Client: What is the target, and where is its site?

Consultant: It is a PepSY domain-containing protein from Pseudomonadota. The site spans one face of a helix and nearby loops. The structures and binding effects we discuss are all computed, not measured.

Client: The target sequence is: MKKIQSILMVSMLLGTISVPAMADNDERIYRENRNQYITHDKAREIAIESVGGGYVKHDDVDFEYNRQYGAHFEVEVHGQDGREYEIKIDAKTGKVLYKHQDQ

The starting nanobody, numbered sequentially along its chain, is: QVQLQESGGGLVQAGGSLRLSCAVSGIIVSENSMYWYRQAPGKQRELVAIILSSGTTYYADSAKGRFTISRDNTKNTVYLQMDNLKPEDTAVYYCNALVRGGEYWGQGTQVTVSS

A model of the two together, with the target as the first chain:
Amino acid sequence: MKKIQSILMVSMLLGTISVPAMADNDERIYRENRNQYITHDKAREIAIESVGGGYVKHDDVDFEYNRQYGAHFEVEVHGQDGREYEIKIDAKTGKVLYKHQDQ
Amino acid sequence: QVQLQESGGGLVQAGGSLRLSCAVSGIIVSENSMYWYRQAPGKQRELVAIILSSGTTYYADSAKGRFTISRDNTKNTVYLQMDNLKPEDTAVYYCNALVRGGEYWGQGTQVTVSS
């Protein structure tokens, strides 16, 4: 009848300052290694520069860690040219790894 | 709390100049991207100019060559110098800051360019 899961998660939220790794692994990786990485705000600026100007919503910069790109940022830019871009940026170096223009 | 306050708007003849100011508190302008937007009556709000933390600037096509975004870090203030103004520049001008965790707007300042 009733699910027992998730009640323990509420307890853990009240008792801890940090989020457990199992729920949000990419954010934990960023937080634990942030002295090696650029900031989300810097990644936003690099993405804007890469397309020649534009706008990025404050929630459209995501840190990811995977085998293909390693530690990187995903940024969606609304270019001032009226086009939309997906940008992947190396989190350590700030290099643009991938740039895709949507139709 | 982050607060943005625009000033410097007014009525000006075509061909004239105005300098808008955006006084900022709660964030440091030299460490963040700062923006100017405008909204004319009956139109969508549109980007005018960008200044990045690096000092790099970008302009909308309608502003290039006539408008200059700048900042004074000691006053924590962003400026928009507008030269060779045209009636088409008539709008409310907004200062904007975009940071992780928030998007902040000023109240706007009216610019009216008479022919």
């Amino acid at each position: 009848m009733k699910k027992i899961q998730s009640i323990l998660m509420v307890s853990m939220l009240l008792g801890t300052i940090s989020v457990p790794a199992m729920a949000d692994n990419d954010e934990r990786i960023y937080r634990e290694n942030r002295n090696q990485y650029i900031t989300h705000d810097k990644a936003r600026e690099i993405a804007i520069e890469s397309v020649g100007g534009g706008y990025v919503k404050h929630d459209d910069v995501d840190f990811e860690y995977n085998r293909q790109y390693g530690a990187h940022f995903e940024v969606e830019v609304h270019g001032q040219d009226g086009r939309e871009y997906e940008i992947k940026i190396d989190a350590k170096t700030g290099k643009v790894l991938y740039k895709h223009q949507d139709q | 709390q982050v607060q943005l306050q625009e000033s410097g708007g007014g009525l000006v003849q075509a061909g004239g100049s105005l300098r808008l100011s955006c006084a900022v508190s709660g964030i440091i302008v030299s460490e963040n991207s700062m923006y100017w937007y405008r909204q004319a009556p009956g139109k969508q709000r549109e980007l005018v100019a960008i200044i990045l933390s690096s000092g790099t600037t970008y302009y909308a096509d309608s502003a290039k060559g006539r408008f200059t975004i700048s900042r004074d870090n000691t006053k924590n203030t962003v400026y928009l110098q507008m030269d060779n103004l045209k009636p088409e520049d008539t709008a409310v001008y907004y200062c904007n800051a975009l940071v992780r965790g928030g998007e902040y707007w000023g109240q706007g300042t009216q610019v009216t360019v008479s022919s």

Is changing the binder's Leu52 to Tyr and Leu98 to Val an improvement or a regression?

Consultant: A large predicted regression. Leu52 in CDR2 rests against the target's Glu45, and Leu98 in CDR3 against its Arg44 and Tyr55. The variant has no reliable pose, and neither change can be blamed alone. The starting design remains the parent, our best so far.

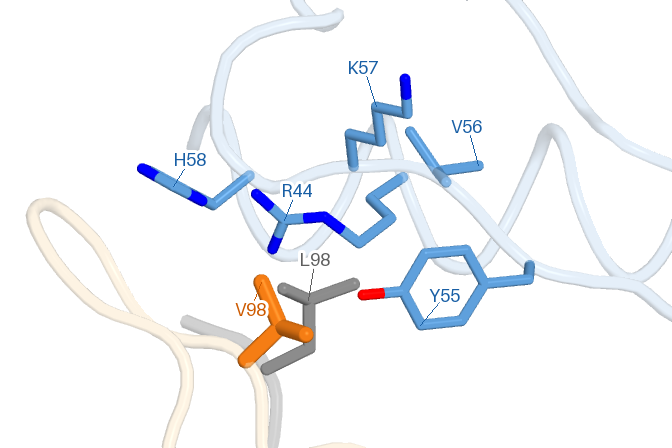
Leu98 to Val, overlaid on the parent's pose near target Arg44 and Tyr55, with the old side chain gray, the new one orange and target residues blue. Throughout, dashed lines are the polar contacts of just the one model drawn; the text follows the consensus of the predictions, so the two can differ.

Client: Does Ser33 to Lys, in CDR1, strengthen, weaken or preserve binding?

Consultant: It weakens it greatly, by this estimate. Ser33 hydrogen-bonds to the target's Glu45 through both backbone and side chain. Lysine offers a complementary charge, yet no dependable pose emerges, perhaps because it is too long.

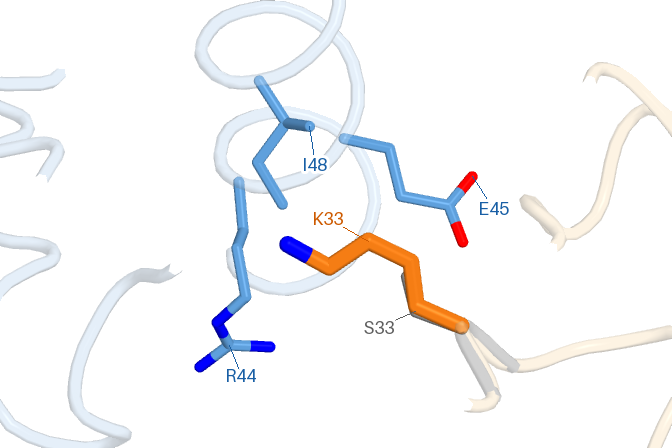
Ser33 to Lys, overlaid on the parent's pose near target Glu45.

Client: With Leu52 to Lys, does the binder become less sticky?

Consultant: Yes, far less, as predicted. Leucine's packing against the target's Glu45 gives way to an uncertain pose. A compact, nonpolar side chain may matter more here than an opposite charge.

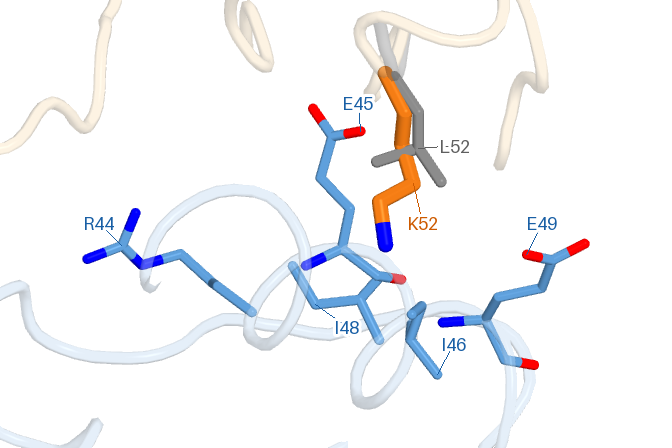
Leu52 to Lys, overlaid on the parent's pose near target Glu45 and Glu49.

Client: Where does Tyr59 to His, in CDR2, stand relative to the parent?

Consultant: Far behind in the predictions, with no settled pose. Tyr59 bonds to the target's Gln80 through its backbone, which histidine could also do, so that contact doesn't explain the loss.

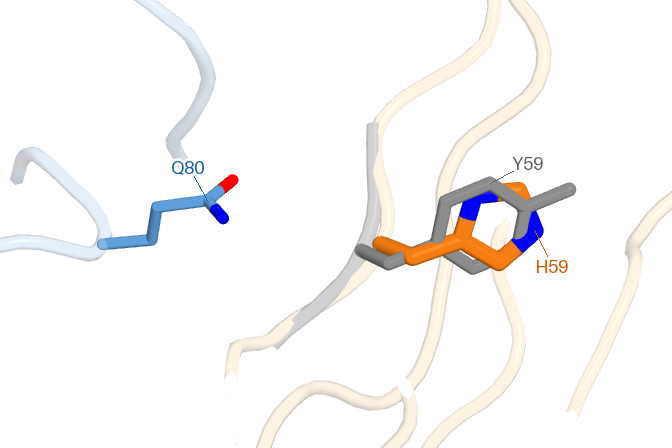
Tyr59 to His, overlaid on the parent's pose near target Gln80.

Client: Gain, loss or no change from Gly102 to Leu, in CDR3?

Consultant: A large computed loss. Gly102 only grazes the target's His58, and the variant cannot be placed reliably. The loop may need glycine's flexibility or small size.

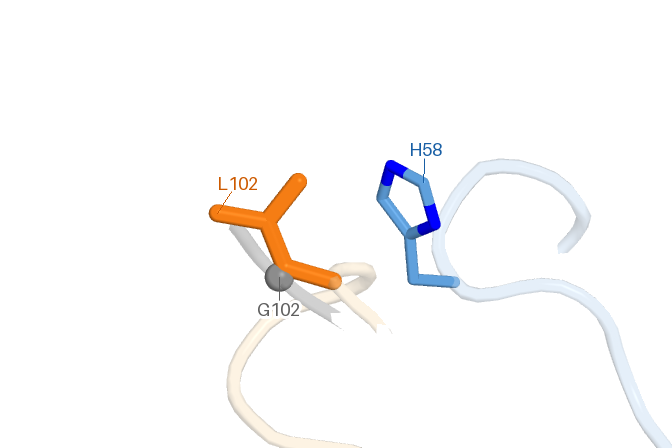
Gly102 to Leu, overlaid on the parent's pose near target His58.

Client: Is Glu103 to His, also in CDR3, an improvement or a regression?

Consultant: A large predicted regression, leaving the pose unresolved. Glu103 hydrogen-bonds to the target's Tyr55, and histidine may not reproduce the carboxylate's reach or charge.

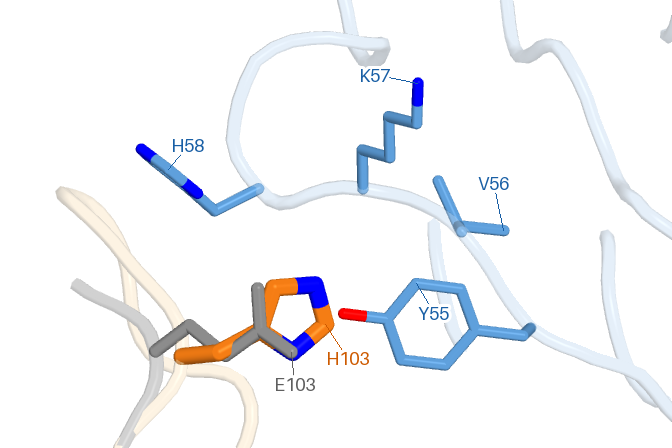
Glu103 to His, overlaid on the parent's pose near target Tyr55.

Client: What is your estimate for Asn32 to His, in CDR1?

Consultant: It strengthens binding, by this estimate, and this design becomes the parent. Both residues merely brush the target's Asp41 and Glu45, so the contacts leave the gain unexplained.

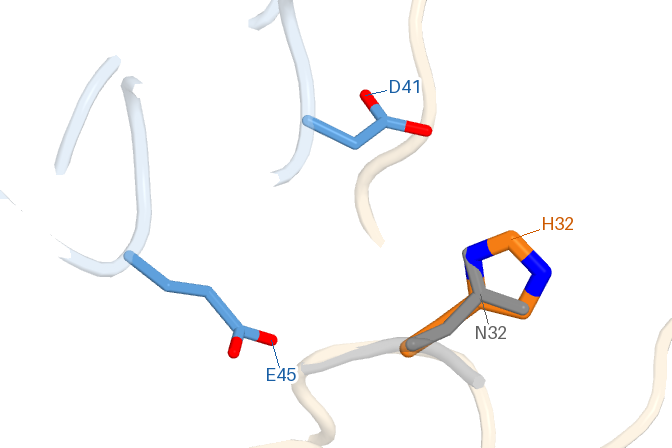
Asn32 to His beside target Asp41 and Glu45.

Client: Does Ser33 to His make the binder less sticky?

Consultant: Yes, much less in the prediction. Serine's hydrogen bonds to the target's Glu45 give way to no clear pose. Together with the lysine result, this suggests a tight space.

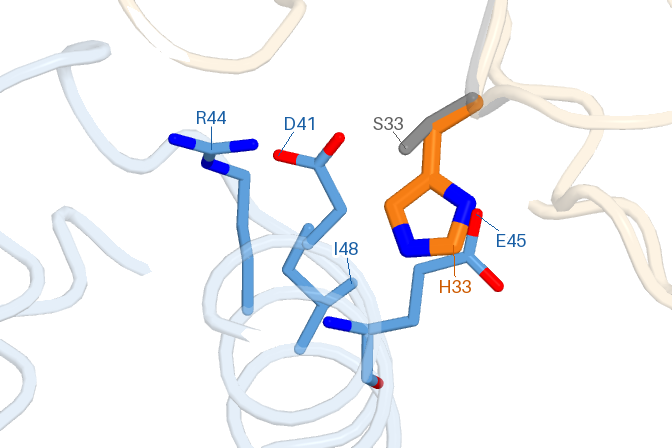
Ser33 to His, overlaid on the parent's pose near target Glu45.

Client: Where does Ser53 to Leu, in CDR2, stand?

Consultant: Far behind the parent, as computed, and without a trustworthy pose. Ser53 also bonds to the target's Glu45 through backbone and side chain. Leucine removes the hydroxyl and probably crowds the carboxylate.

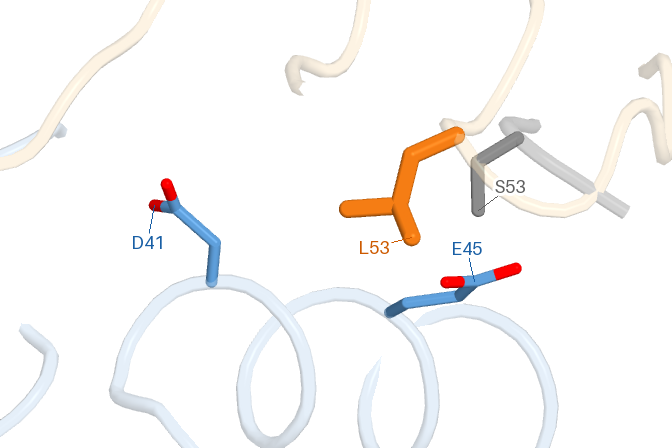
Ser53 to Leu beside target Asp41 and Glu45.

Client: Gain, loss or no change from Leu98 to Ile?

Consultant: A large predicted gain, giving a new parent. In the outgoing parent, Leu98 packs only against the target's Tyr55, while isoleucine also reaches Arg44 and His58. The binder's Glu103 gains a hydrogen bond to the backbone of that His58, though its framework Tyr37 leaves Tyr55. Branching nearer the backbone seems to fit this patch better.

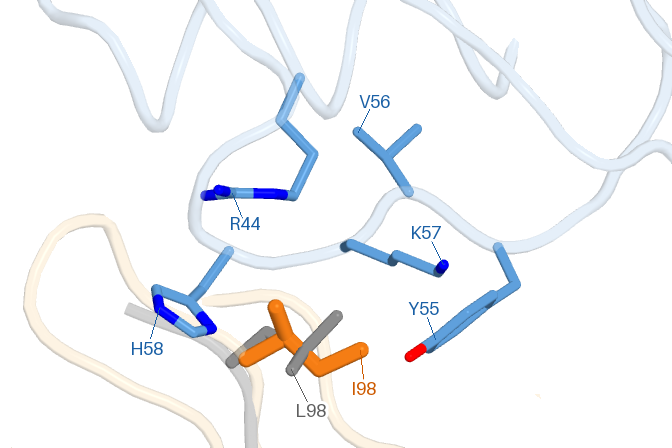
Leu98 to Ile among target Arg44, Tyr55 and His58.

Client: Is the binder's Tyr58 to Thr, in CDR2, an improvement or a regression?

Consultant: A large predicted regression, with no convincing pose. Tyr58 lies against the target's Gly52 and Gly53. Glycines leave backbone exposed for a flat ring to cover, and threonine is probably too small.

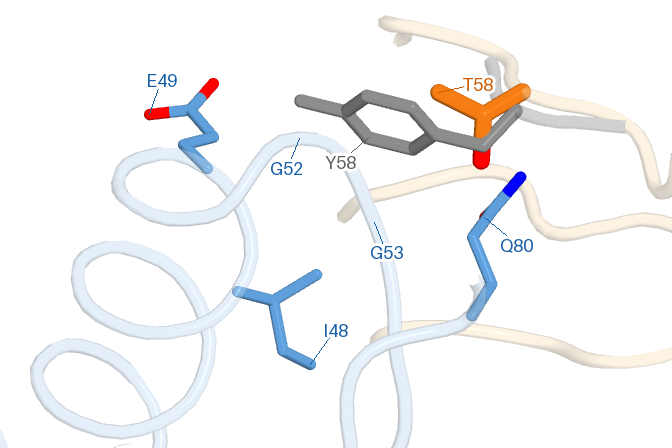
Tyr58 to Thr, overlaid on the parent's pose near target Gly52 and Gly53.

Client: On this parent, does Leu52 to Lys strengthen, weaken or preserve binding?

Consultant: It weakens it sharply, by this estimate. Leu52 now packs against the target's Glu45 and Glu49, yet lysine again yields no reliable pose. Nearby acids apparently don't make this a place for positive charge.

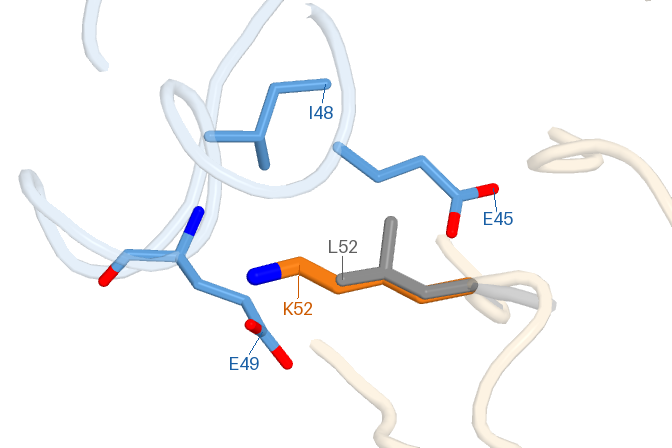
Leu52 to Lys, overlaid on the parent's pose near target Glu45 and Glu49.

Client: With Ser33 to Ala and Tyr58 to Phe, is the binder less sticky?

Consultant: No, it is predicted to be stickier, and both changes carry forward. Ala33 keeps the backbone bond and packing that serine has with the target's Glu45 in the parent. Phe58 still covers the target's Gly52 and Gly53, and adds Glu49.

Elsewhere, the binder's Tyr35 gains a bond to the target's Gly54 backbone, and framework Leu47 meets target Gln80. Ile98 trades target Arg44 for Lys57, and Glu103 loses its bond to target His58. Both hydroxyls look dispensable, but neither change earns the credit alone.

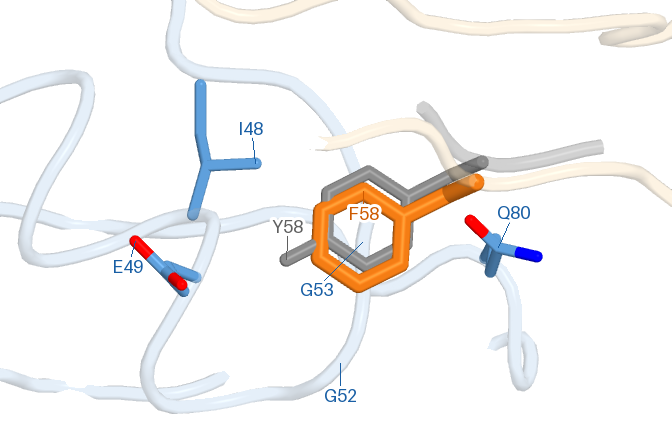
Tyr58 to Phe beside target Glu49, Gly52 and Gly53.

Client: Where does Tyr35 to Asp, in CDR1, stand?

Consultant: Behind the parent in the predictions. Tyr35 bonds to the target's Gly54 backbone and packs against its Tyr55, whereas aspartate, probably too short, makes no lasting contact. Ile98 also loses target Lys57, although Glu103 regains its bond to Tyr55.

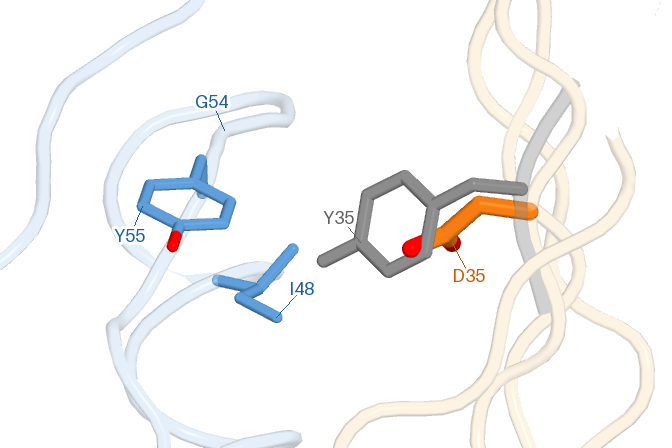
Tyr35 to Asp near target Gly54 and Tyr55.

Client: Gain, loss or no change from Thr56 to Ser, in CDR2, with Arg100 to Gly, in CDR3?

Consultant: A large computed loss. Ser56 hydrogen-bonds to the target's Glu49, which threonine hardly reaches. Gly100 keeps the backbone bond to the target's Asp41 but loses arginine's packing against His40. The binder's Tyr35 loses its bond to Gly54, while Tyr37 and Ile98 regain target Tyr55 and Arg44, respectively. Removing the arginine is a plausible cause, but is not tested alone.

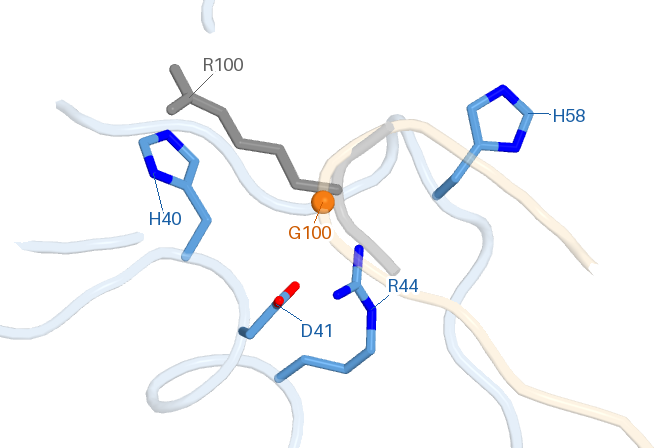
Arg100 to Gly near target His40 and Asp41.

Client: Is His32 to Asn with Arg100 to Gly an improvement or a regression?

Consultant: A large predicted regression. His32 packs against the target's Asp41 in this parent, while asparagine only skims Asp41 and Glu45. Gly100 again keeps its backbone bond but gives up target His40. The binder's Tyr35 loses its Gly54 bond and Ile98 trades Lys57 for Arg44, while Tyr37 and Glu103 regain target Tyr55. The shared glycine is suspect, though undoing the earlier histidine gain may contribute.

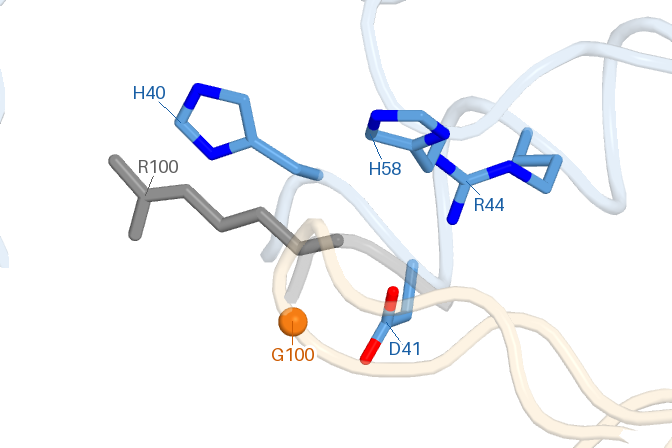
Arg100 to Gly near target His40, Asp41 and Arg44.

Client: Which design is best overall?

Consultant: The one carrying Asn32 to His, Ser33 to Ala, Tyr58 to Phe and Leu98 to Ile. Its predicted binding is far better than the start's, and its modelled interface is confident.

Its sequence is: QVQLQESGGGLVQAGGSLRLSCAVSGIIVSEHAMYWYRQAPGKQRELVAIILSSGTTFYADSAKGRFTISRDNTKNTVYLQMDNLKPEDTAVYYCNAIVRGGEYWGQGTQVTVSS

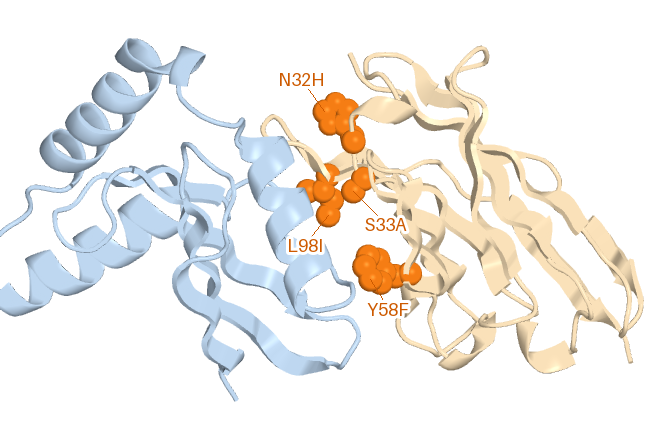
The final complex, with the target pale blue, the binder pale orange and the changed side chains as orange spheres.

Client: What does this target want from a binder?

Consultant: Around the target's Glu45 and Glu49, the predictions favor a small residue at binder position 33, serine at 53 and leucine at 52. Near its His40 and Asp41, they favor His32 and probably Arg100. Along its loop from Gly52 to His58, they favor an aromatic ring at binder position 58, Tyr35 and especially Ile98. They also support keeping the binder's Tyr59, which bonds to target Gln80, along with Gly102 and Glu103.

They disfavor bulk at binder positions 33, 53 and 102, lysine at 33 or 52 despite the nearby acids, and short polar replacements for the rings at 35 and 58.